Redesigning a minibinder against a Streptomyces MarR regulator

Arginine is the signature residue of this binding site, which lies on a MarR-family DNA-binding transcriptional regulator from an unclassified Streptomyces. All structures and binding outcomes here are computed by a model, not measured.

The target sequence is: MTVERQPDGAEPPREDLIDRIERQTAFLNRNFELLHRRSRTHSEMDRAEYLMLRTLGAAPEPPDINALATMLGLNPSTAGRQVAALRRKGFATTTPDPADRRRSLITPTETGRRLAAEERLRRQEGFADLLAGWDEEDLRLLGEMFRKYNAAVARKHFTREP

The starting 92-residue binder is: SGREEEIAVLEYLFNATFDLYDFTDALMDAVWPDIYPIQTELAELRADGNGDPARIAELEKQNAELMKIDEALDAKKEAYKKTAKVYYDLMQ

This is the structural model for those sequences.
């Protein structure tokens, strides 16, 4: 008795589509964990530091620690730790808020901006290499599907969209 | 298969070292709930201009002691990352 692979010509039920997505996200999570450990061996900043610097660079006004914590979905003590780490590395600086000297406003340094831009380029090059065989339509579709998925997670379980 | 066994050992060491890195990072997260309120109170007292100098001195001492612990943990994290890189490079 031989079982042949069937070409995809059937309309799969919704439950089968959800099962396929679940299986692929499990593999994706494993792959991201491996890549995160590899990335940490080769970078001046980890993913949390990178995300914080990117958020600081995009902010219309320099935030204090509480505002930054809210933007990143962190409690204030965790945000405080990460800001202290960025300051220690020379990637961010703080200045007193002129309107309330109890608060410190956080900005990236020139070094922090440059290294975050380099890290962003390195991550993009990694994706470009990984996806080198893909045509533009598949790249666009994957990007849009990831955007939709991340928005759904945020809407269901968090208070902000990625 | 000697190379395969070598890679398996290196992969084990890489992951064990990053487990230590992750544990050290978790210790830093456990210390910072004690640090952050101290730094917040210091900022408030310094901005007040009328802050009690004895209270400020006490908090400065507590902050310095805890920040030494935080900095030591951060140095261990960096050392683990460097060690993990050695194992990763040897797998290549």
């Amino acid at each position: 008795m031989t079982v042949e692979r069937q070409p995809d010509g059937a309309e799969p039920p919704r439950e089968d589509l959800i099962d396929r997505i679940e299986r692929q996200t499990a593999f994706l999570n494993r792959n991201f964990e491996l890549l995160h450990r590899r990335s940490r061996t080769h970078s001046e900043m980890d993913r949390a530091e990178y995300l914080m610097l990117r958020t600081l660079g995009a902010a219309p006004e320099p935030p204090d620690i509480n505002a930054l914590a809210t933007m990143l979905g962190l409690n204030p003590s965790t945000a405080g730790r990460q800001v202290a780490a960025l300051r220690r590395k020379g990637f961010a600086t703080t200045t007193p808020d002129p309107a309330d000297r109890r608060r410190s406003l956080i900005t990236p340094t020139e070094t922090g901006r440059r290294l975050a831009a380099e890290e962003r380029l390195r991550r993009q090059e990694g994706f470009a290499d990984l996806l080198a065989g893909w045509d533009e339509e598949d790249l666009r579709l994957l990007g849009e599907m990831f955007r939709k998925y991340n928005a759904a997670v945020a809407r269901k379980h968090f208070t902000r969209e990625p | 298969s000697g190379r395969e066994e070598e890679i398996a050992v290196l992969e084990y060491l890489f992951n064990a070292t990053f487990d230590l890195y992750d544990f050290t990072d978790a210790l830093m997260d456990a210390v910072w709930p004690d640090i952050y309120p101290i730094q917040t109170e210091l900022a408030e007292l310094r901005a007040d201009g009328n802050g009690d100098p004895a209270r400020i001195a006490e908090l400065e001492k507590q902050n310095a002691e805890l920040m030494k612990i935080d900095e030591a943990l951060d140095a261990k994290k960096e050392a683990y990352k460097k060690t993990a890189k050695v194992y990763y490079d040897l797998m290549q």

The binder's first helix lines up aspartates against target Arg37, Arg40 and Arg81, while its second helix reaches target Arg38, His42 and Arg88. Each round makes substitutions in the working design, the best so far, and is compared with it.

Round 1 makes Tyr88Trp in the second helix, where the tyrosine rests against target Arg38 and His42. Predicted binding is essentially unchanged, and tyrosine stays. Tryptophan retains only the Arg38 contact, so a larger ring seems to offer nothing extra.

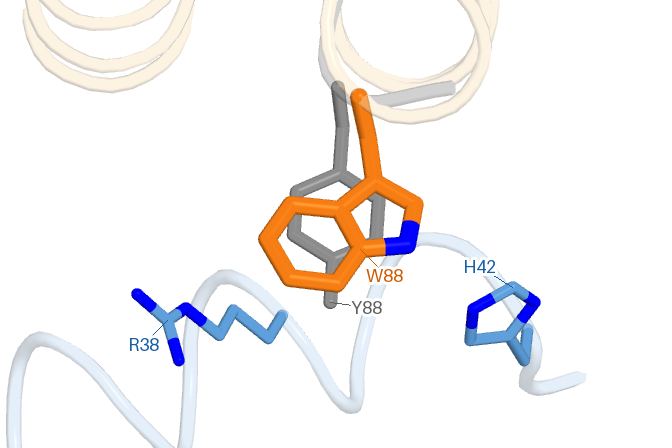
Tyr88Trp, with the old side chain gray, the new one orange, and target Arg38 and His42 blue. Dashes in these pictures mark polar contacts in a single prediction; the description keeps to bonds found in a majority of the models.

Round 2 combines Tyr21Lys, Asp74Glu and Ala84Leu. The tyrosine lies against target Arg40, while the aspartate and alanine graze target Arg88 and Thr41, respectively. Predicted affinity holds level, and none is kept. Glu74 forms a salt bridge with target Arg88, but Lys21 and Leu84 find no lasting partner, so gains and losses may cancel.

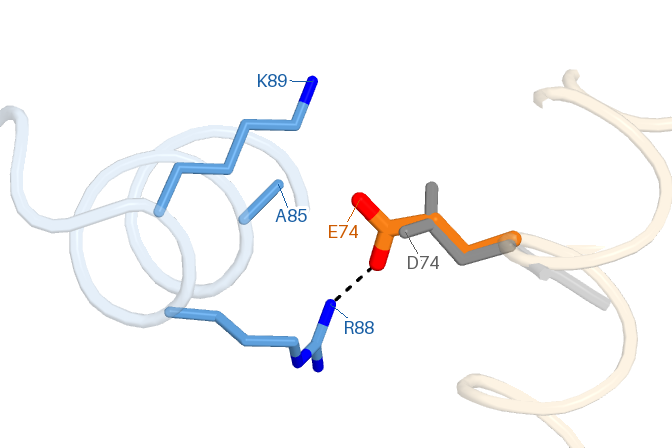
Asp74Glu beside target Ala85, Arg88 and Lys89.

Round 3 makes Phe18Asn in the first helix, replacing a ring that contacts target Arg37, Arg40 and Thr41. Predicted affinity increases, and Asn18 enters the working design. Asparagine still touches Arg37 and now hydrogen-bonds to Arg40. A compact polar group probably suits these charged neighbours better than a hydrophobic ring.

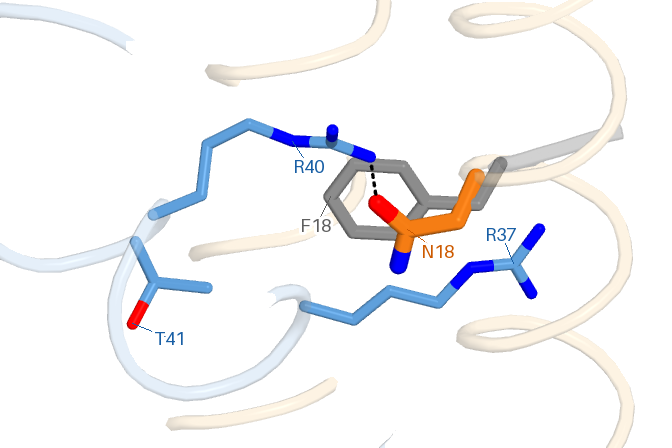
Phe18Asn beside target Arg37, Arg40 and Thr41.

Round 4 tries Tyr21Phe, Asp29Leu and Lys77Asn. The tyrosine touches target Arg40 and hydrogen-bonds to target Asp46, the aspartate pairs with target Arg81, and the lysine sits near that same positive charge. The variant is a poorer predicted binder and is dropped. Phe21 keeps its packing, Leu29 meets target Thr78 and Arg81, and Asn77 disengages. Losing the hydrogen bond and salt bridge may outweigh any relief from repulsion.

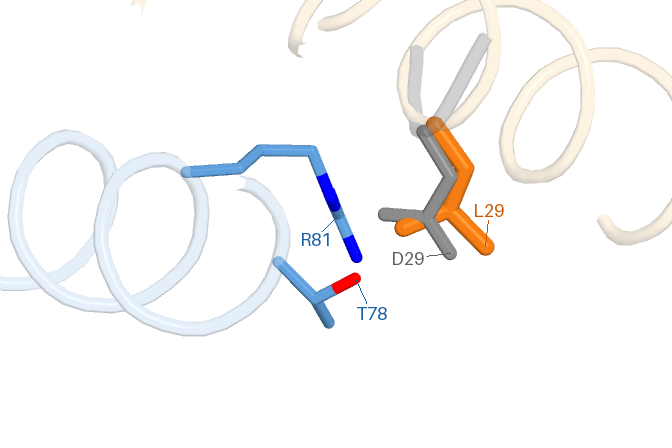
Asp29Leu beside target Thr78 and Arg81.

Round 5 brings Tyr36Phe to the first helix, where the ring covers target Ile65, Pro76 and Ser77. The modelled interaction is about as strong as before, so the substitution is not adopted. Phenylalanine keeps those contacts and adds target Gly80, suggesting that the hydroxyl is dispensable.

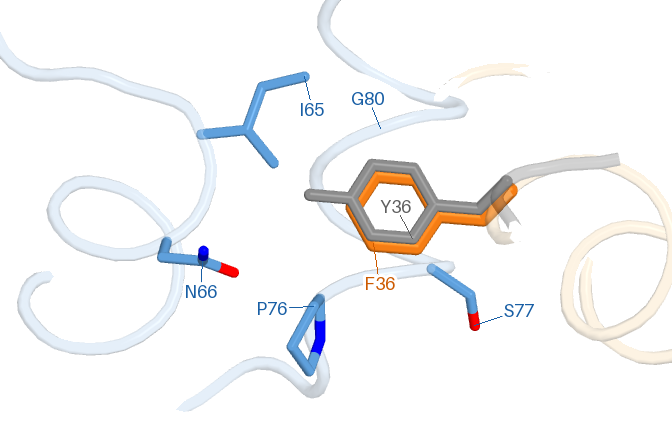
Tyr36Phe among target Ile65, Asn66, Pro76, Ser77 and Gly80.

Round 6 introduces Asp19Gln, Met67Gln and Asp70Gln. The aspartates form salt bridges with target Arg37 and Arg88, respectively, and the methionine brushes Arg88. Predicted binding is sharply reduced, and the set is discarded. No reliable bound arrangement emerges, though removing two negative charges facing arginines is a plausible cause.

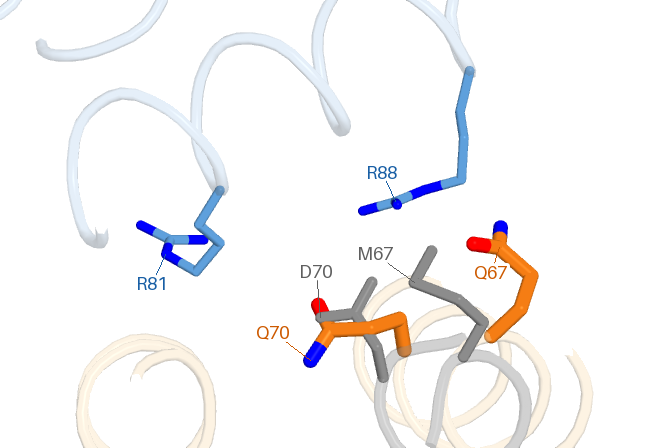
Asp70Gln and Met67Gln with target Arg81 and Arg88.

Round 7 uses Glu44Asp to shorten a first-helix side chain that leans on Arg102 in a target loop. Predicted affinity hardly moves, and glutamate remains. Aspartate only just reaches the arginine, which suggests that this contact contributes little.

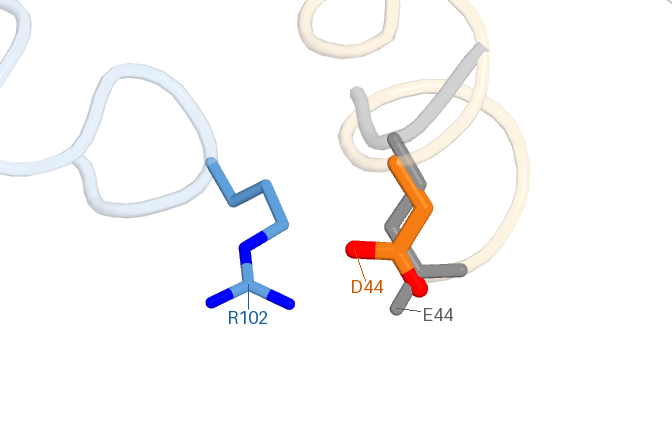
Glu44Asp beside target Arg102.

Round 8 tests Phe14Asn, Asp19Arg and Lys77Leu. The phenylalanine nestles against target Arg37, Arg38 and Thr41, the aspartate pairs with Arg37, and the lysine lies near target Arg81. The modelled interaction gets weaker, so the working design stands. Asn14 and Leu77 make only glancing contacts, and Arg19 has no stable partner. Lost packing and a reversed charge could both contribute.

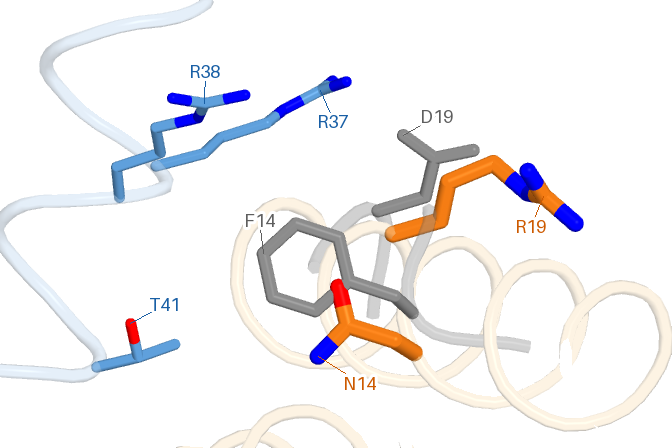
Phe14Asn and Asp19Arg with target Arg37, Arg38 and Thr41.

Round 9 alters the second helix with Lys81Glu, Lys85Gln and Tyr88Arg. Binder Lys81 touches target Arg40 and hydrogen-bonds to the backbone of target Ser43, Lys85 meets target Thr41, and Tyr88 meets target Arg38 and His42. Predicted affinity decreases steeply, and all three are rejected. Glu81 and Gln85 still pack, but the hydrogen bond disappears, the new arginine faces target Arg38, and binder Phe14 loses its contacts. Repulsion may help unseat this end of the interface.

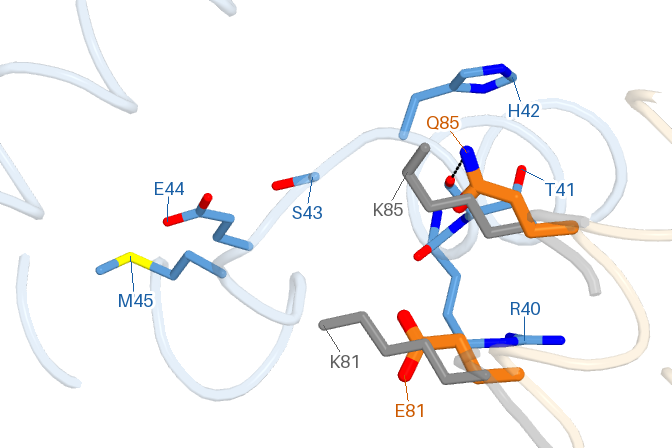
Lys81Glu and Lys85Gln with target Arg40, Thr41, His42 and Ser43.

Round 10 makes Tyr80His at a second-helix position with no persistent target contact. Predicted binding stays much the same, and tyrosine is retained. Histidine does not engage the target either, which probably explains the indifference.

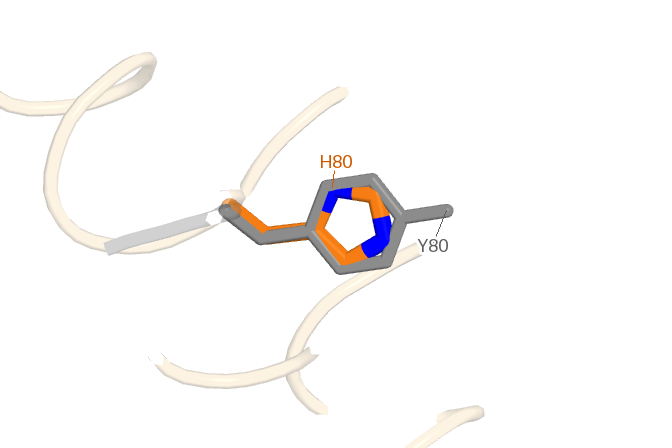
Tyr80His, with no target residue close enough to draw.

Round 11 joins Asn18Asp, Asp19Gln and Ala84Tyr. The asparagine contacts target Arg37 and Arg40, the aspartate pairs with Arg37, and the alanine skims target Thr41. The result is a poorer predicted binder and is set aside. Asp18 bridges both arginines and Tyr84 lies against Arg40 and Thr41, but binder positions 19 and 22 lose their salt bridges to Arg37. The new contacts apparently fail to repay the lost ones.

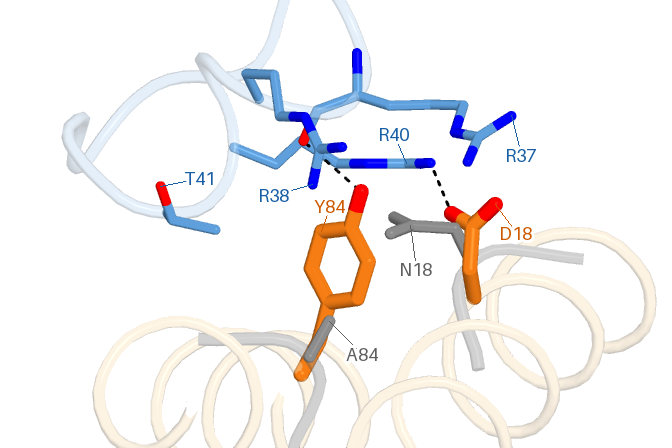
Asn18Asp and Ala84Tyr with target Arg37, Arg38, Arg40 and Thr41.

Round 12 puts Asn18Asp together with Asp29Glu and Tyr88Phe. Beforehand, the asparagine hydrogen-bonds to target Arg40, the aspartate pairs with target Arg81, and the tyrosine touches target Arg38 and His42. There is no clear shift in predicted affinity, and nothing carries forward. Asp18 forms a salt bridge with Arg40, Glu29 holds Arg81 and adds a hydrogen bond to target Thr78, and Phe88 keeps only His42. Reduced packing by binder positions 14 and 88 may offset the polar gains.

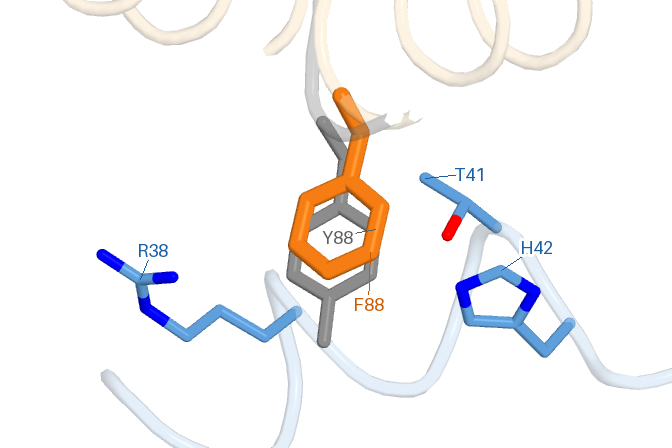
Tyr88Phe beside target Arg38, Thr41 and His42.

Round 13 applies Phe14Leu, Asp19Arg and Met28His. The phenylalanine and aspartate both engage the target around Arg37, and the methionine lies along target Arg81. The modelled interaction gets much weaker, and the variant is dropped. His28 preserves the Arg81 contact, whereas Leu14 and Arg19 lose hold of the target, making them the likelier causes.

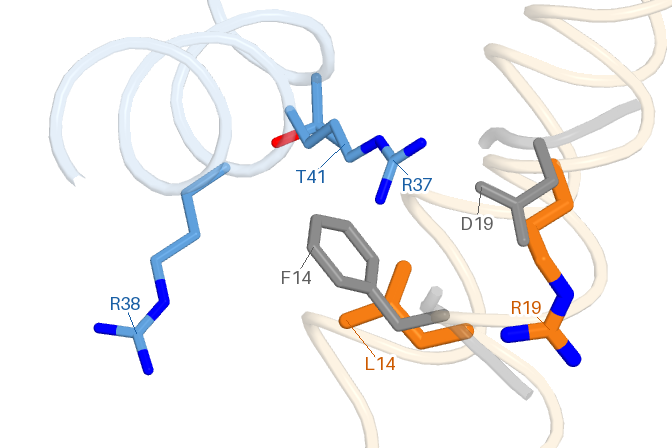
Phe14Leu and Asp19Arg with target Arg37, Arg38 and Thr41.

Round 14 changes the first helix with Pro33Ile, Tyr36Phe and Ala47Phe. The proline grazes target Ser77, the tyrosine covers the target's Ile65 patch, and the alanine touches target Arg101 and Arg102, with a backbone hydrogen bond to Arg101. Predicted binding is improved, and all three join the working design. Ile33 still only grazes Ser77, Phe36 adds target Gly80, and Phe47 lies against both loop arginines without the hydrogen bond. Since Tyr36Phe alone is neutral, the gain may reflect broader packing at 47, removal of a helix-straining proline, or the combination.

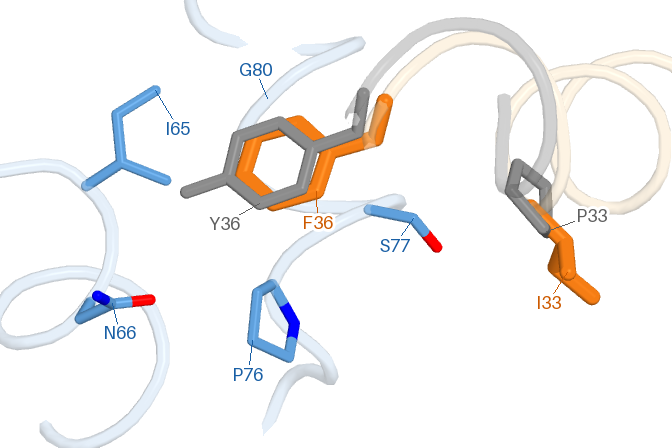
Tyr36Phe and Pro33Ile with target Ile65, Pro76, Ser77 and Gly80.

Round 15 tries Asp19Glu, Asp74Lys and Tyr88Asp. The aspartates now pair with target Arg37 and Arg88, respectively, and the tyrosine contacts target Arg38, Thr41 and His42. This is a far poorer predicted binder and is not kept. Its placement is too uncertain to assign contacts, but reversing a charge and removing a packed ring could each be costly.

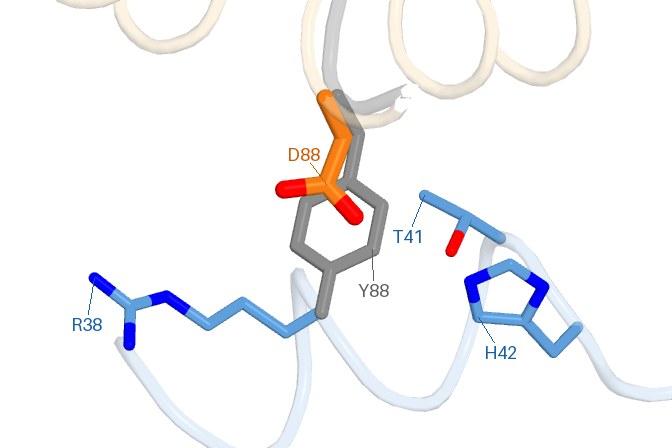
Tyr88Asp, laid onto the earlier design's pose, with target Arg38, Thr41 and His42.

Round 16 makes Phe36Asp, replacing the ring that spans target Ile65, Pro76, Ser77 and Gly80. Predicted affinity decreases greatly, so phenylalanine stays. Aspartate reaches only Ser77, and is probably too small and too polar for this largely nonpolar patch.

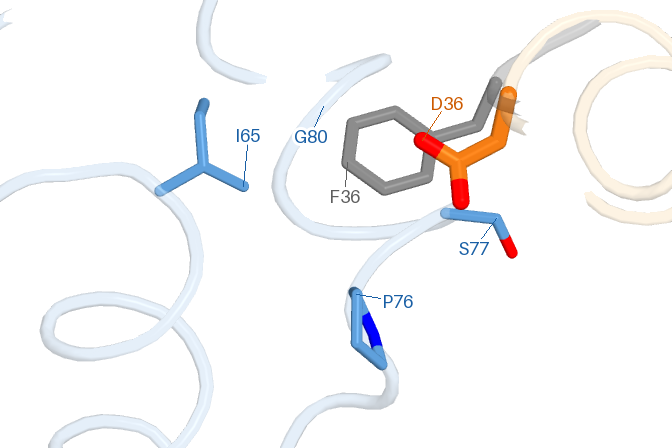
Phe36Asp among target Ile65, Pro76, Ser77 and Gly80.

Round 17 revisits Glu44Asp, with the binder's glutamate now only brushing target Arg102. Predicted binding is again effectively unchanged, and the working design stands. Aspartate makes the same faint contact, consistent with a peripheral position.

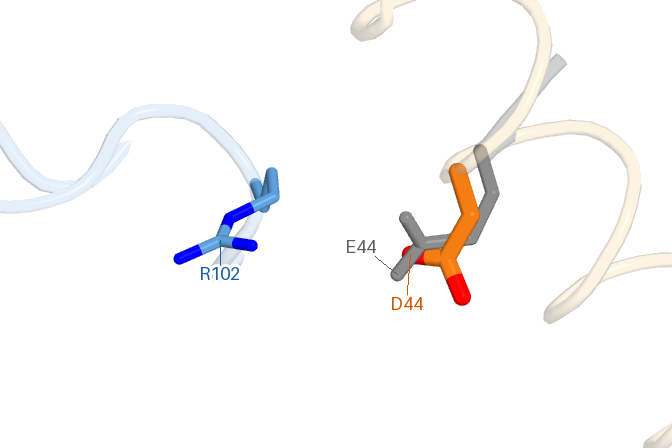
Glu44Asp near target Arg102.

The best design overall comes from round 14 and carries Phe18Asn, Pro33Ile, Tyr36Phe and Ala47Phe. It is a far better predicted binder than the start, with a confidently modelled interface.

Its sequence is: SGREEEIAVLEYLFNATNDLYDFTDALMDAVWIDIFPIQTELAELRFDGNGDPARIAELEKQNAELMKIDEALDAKKEAYKKTAKVYYDLMQ

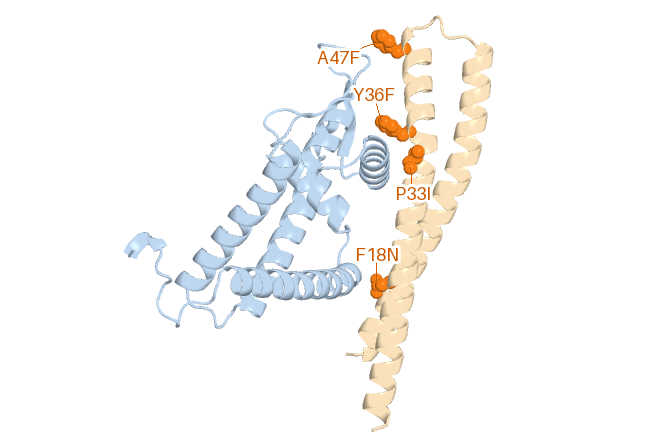
The final complex, with the target pale blue, the binder pale orange, and side chains that differ from the start as orange spheres.

Against this target, the predictions favor acidic side chains placed opposite arginines: binder Asp19 and Asp22 at target Arg37 (Asp22 also at Arg40), Asp25 and Asp29 at target Arg81, and Asp74 at target Arg88. Binder position 18 does better with a small polar residue than with phenylalanine.

They also favor aromatic packing, most clearly at binder position 36, where phenylalanine or tyrosine serves. Binder position 88 tolerates several aromatic rings, and it joins Phe14 around target Arg38. Binder Trp32, never varied, covers target Gly80, Arg81 and Ala84, while Phe47, favored in a set with Ile33 and Phe36, meets the target's loop arginines.

The clearest thing to avoid is aspartate at binder position 36, however positive the wider site is. Every variant that replaces binder Asp19 or Phe14, or puts a charge at 88, also loses predicted affinity, although those substitutions always come with others. The predictions favor keeping the acids on their arginines and the rings on their packing surfaces.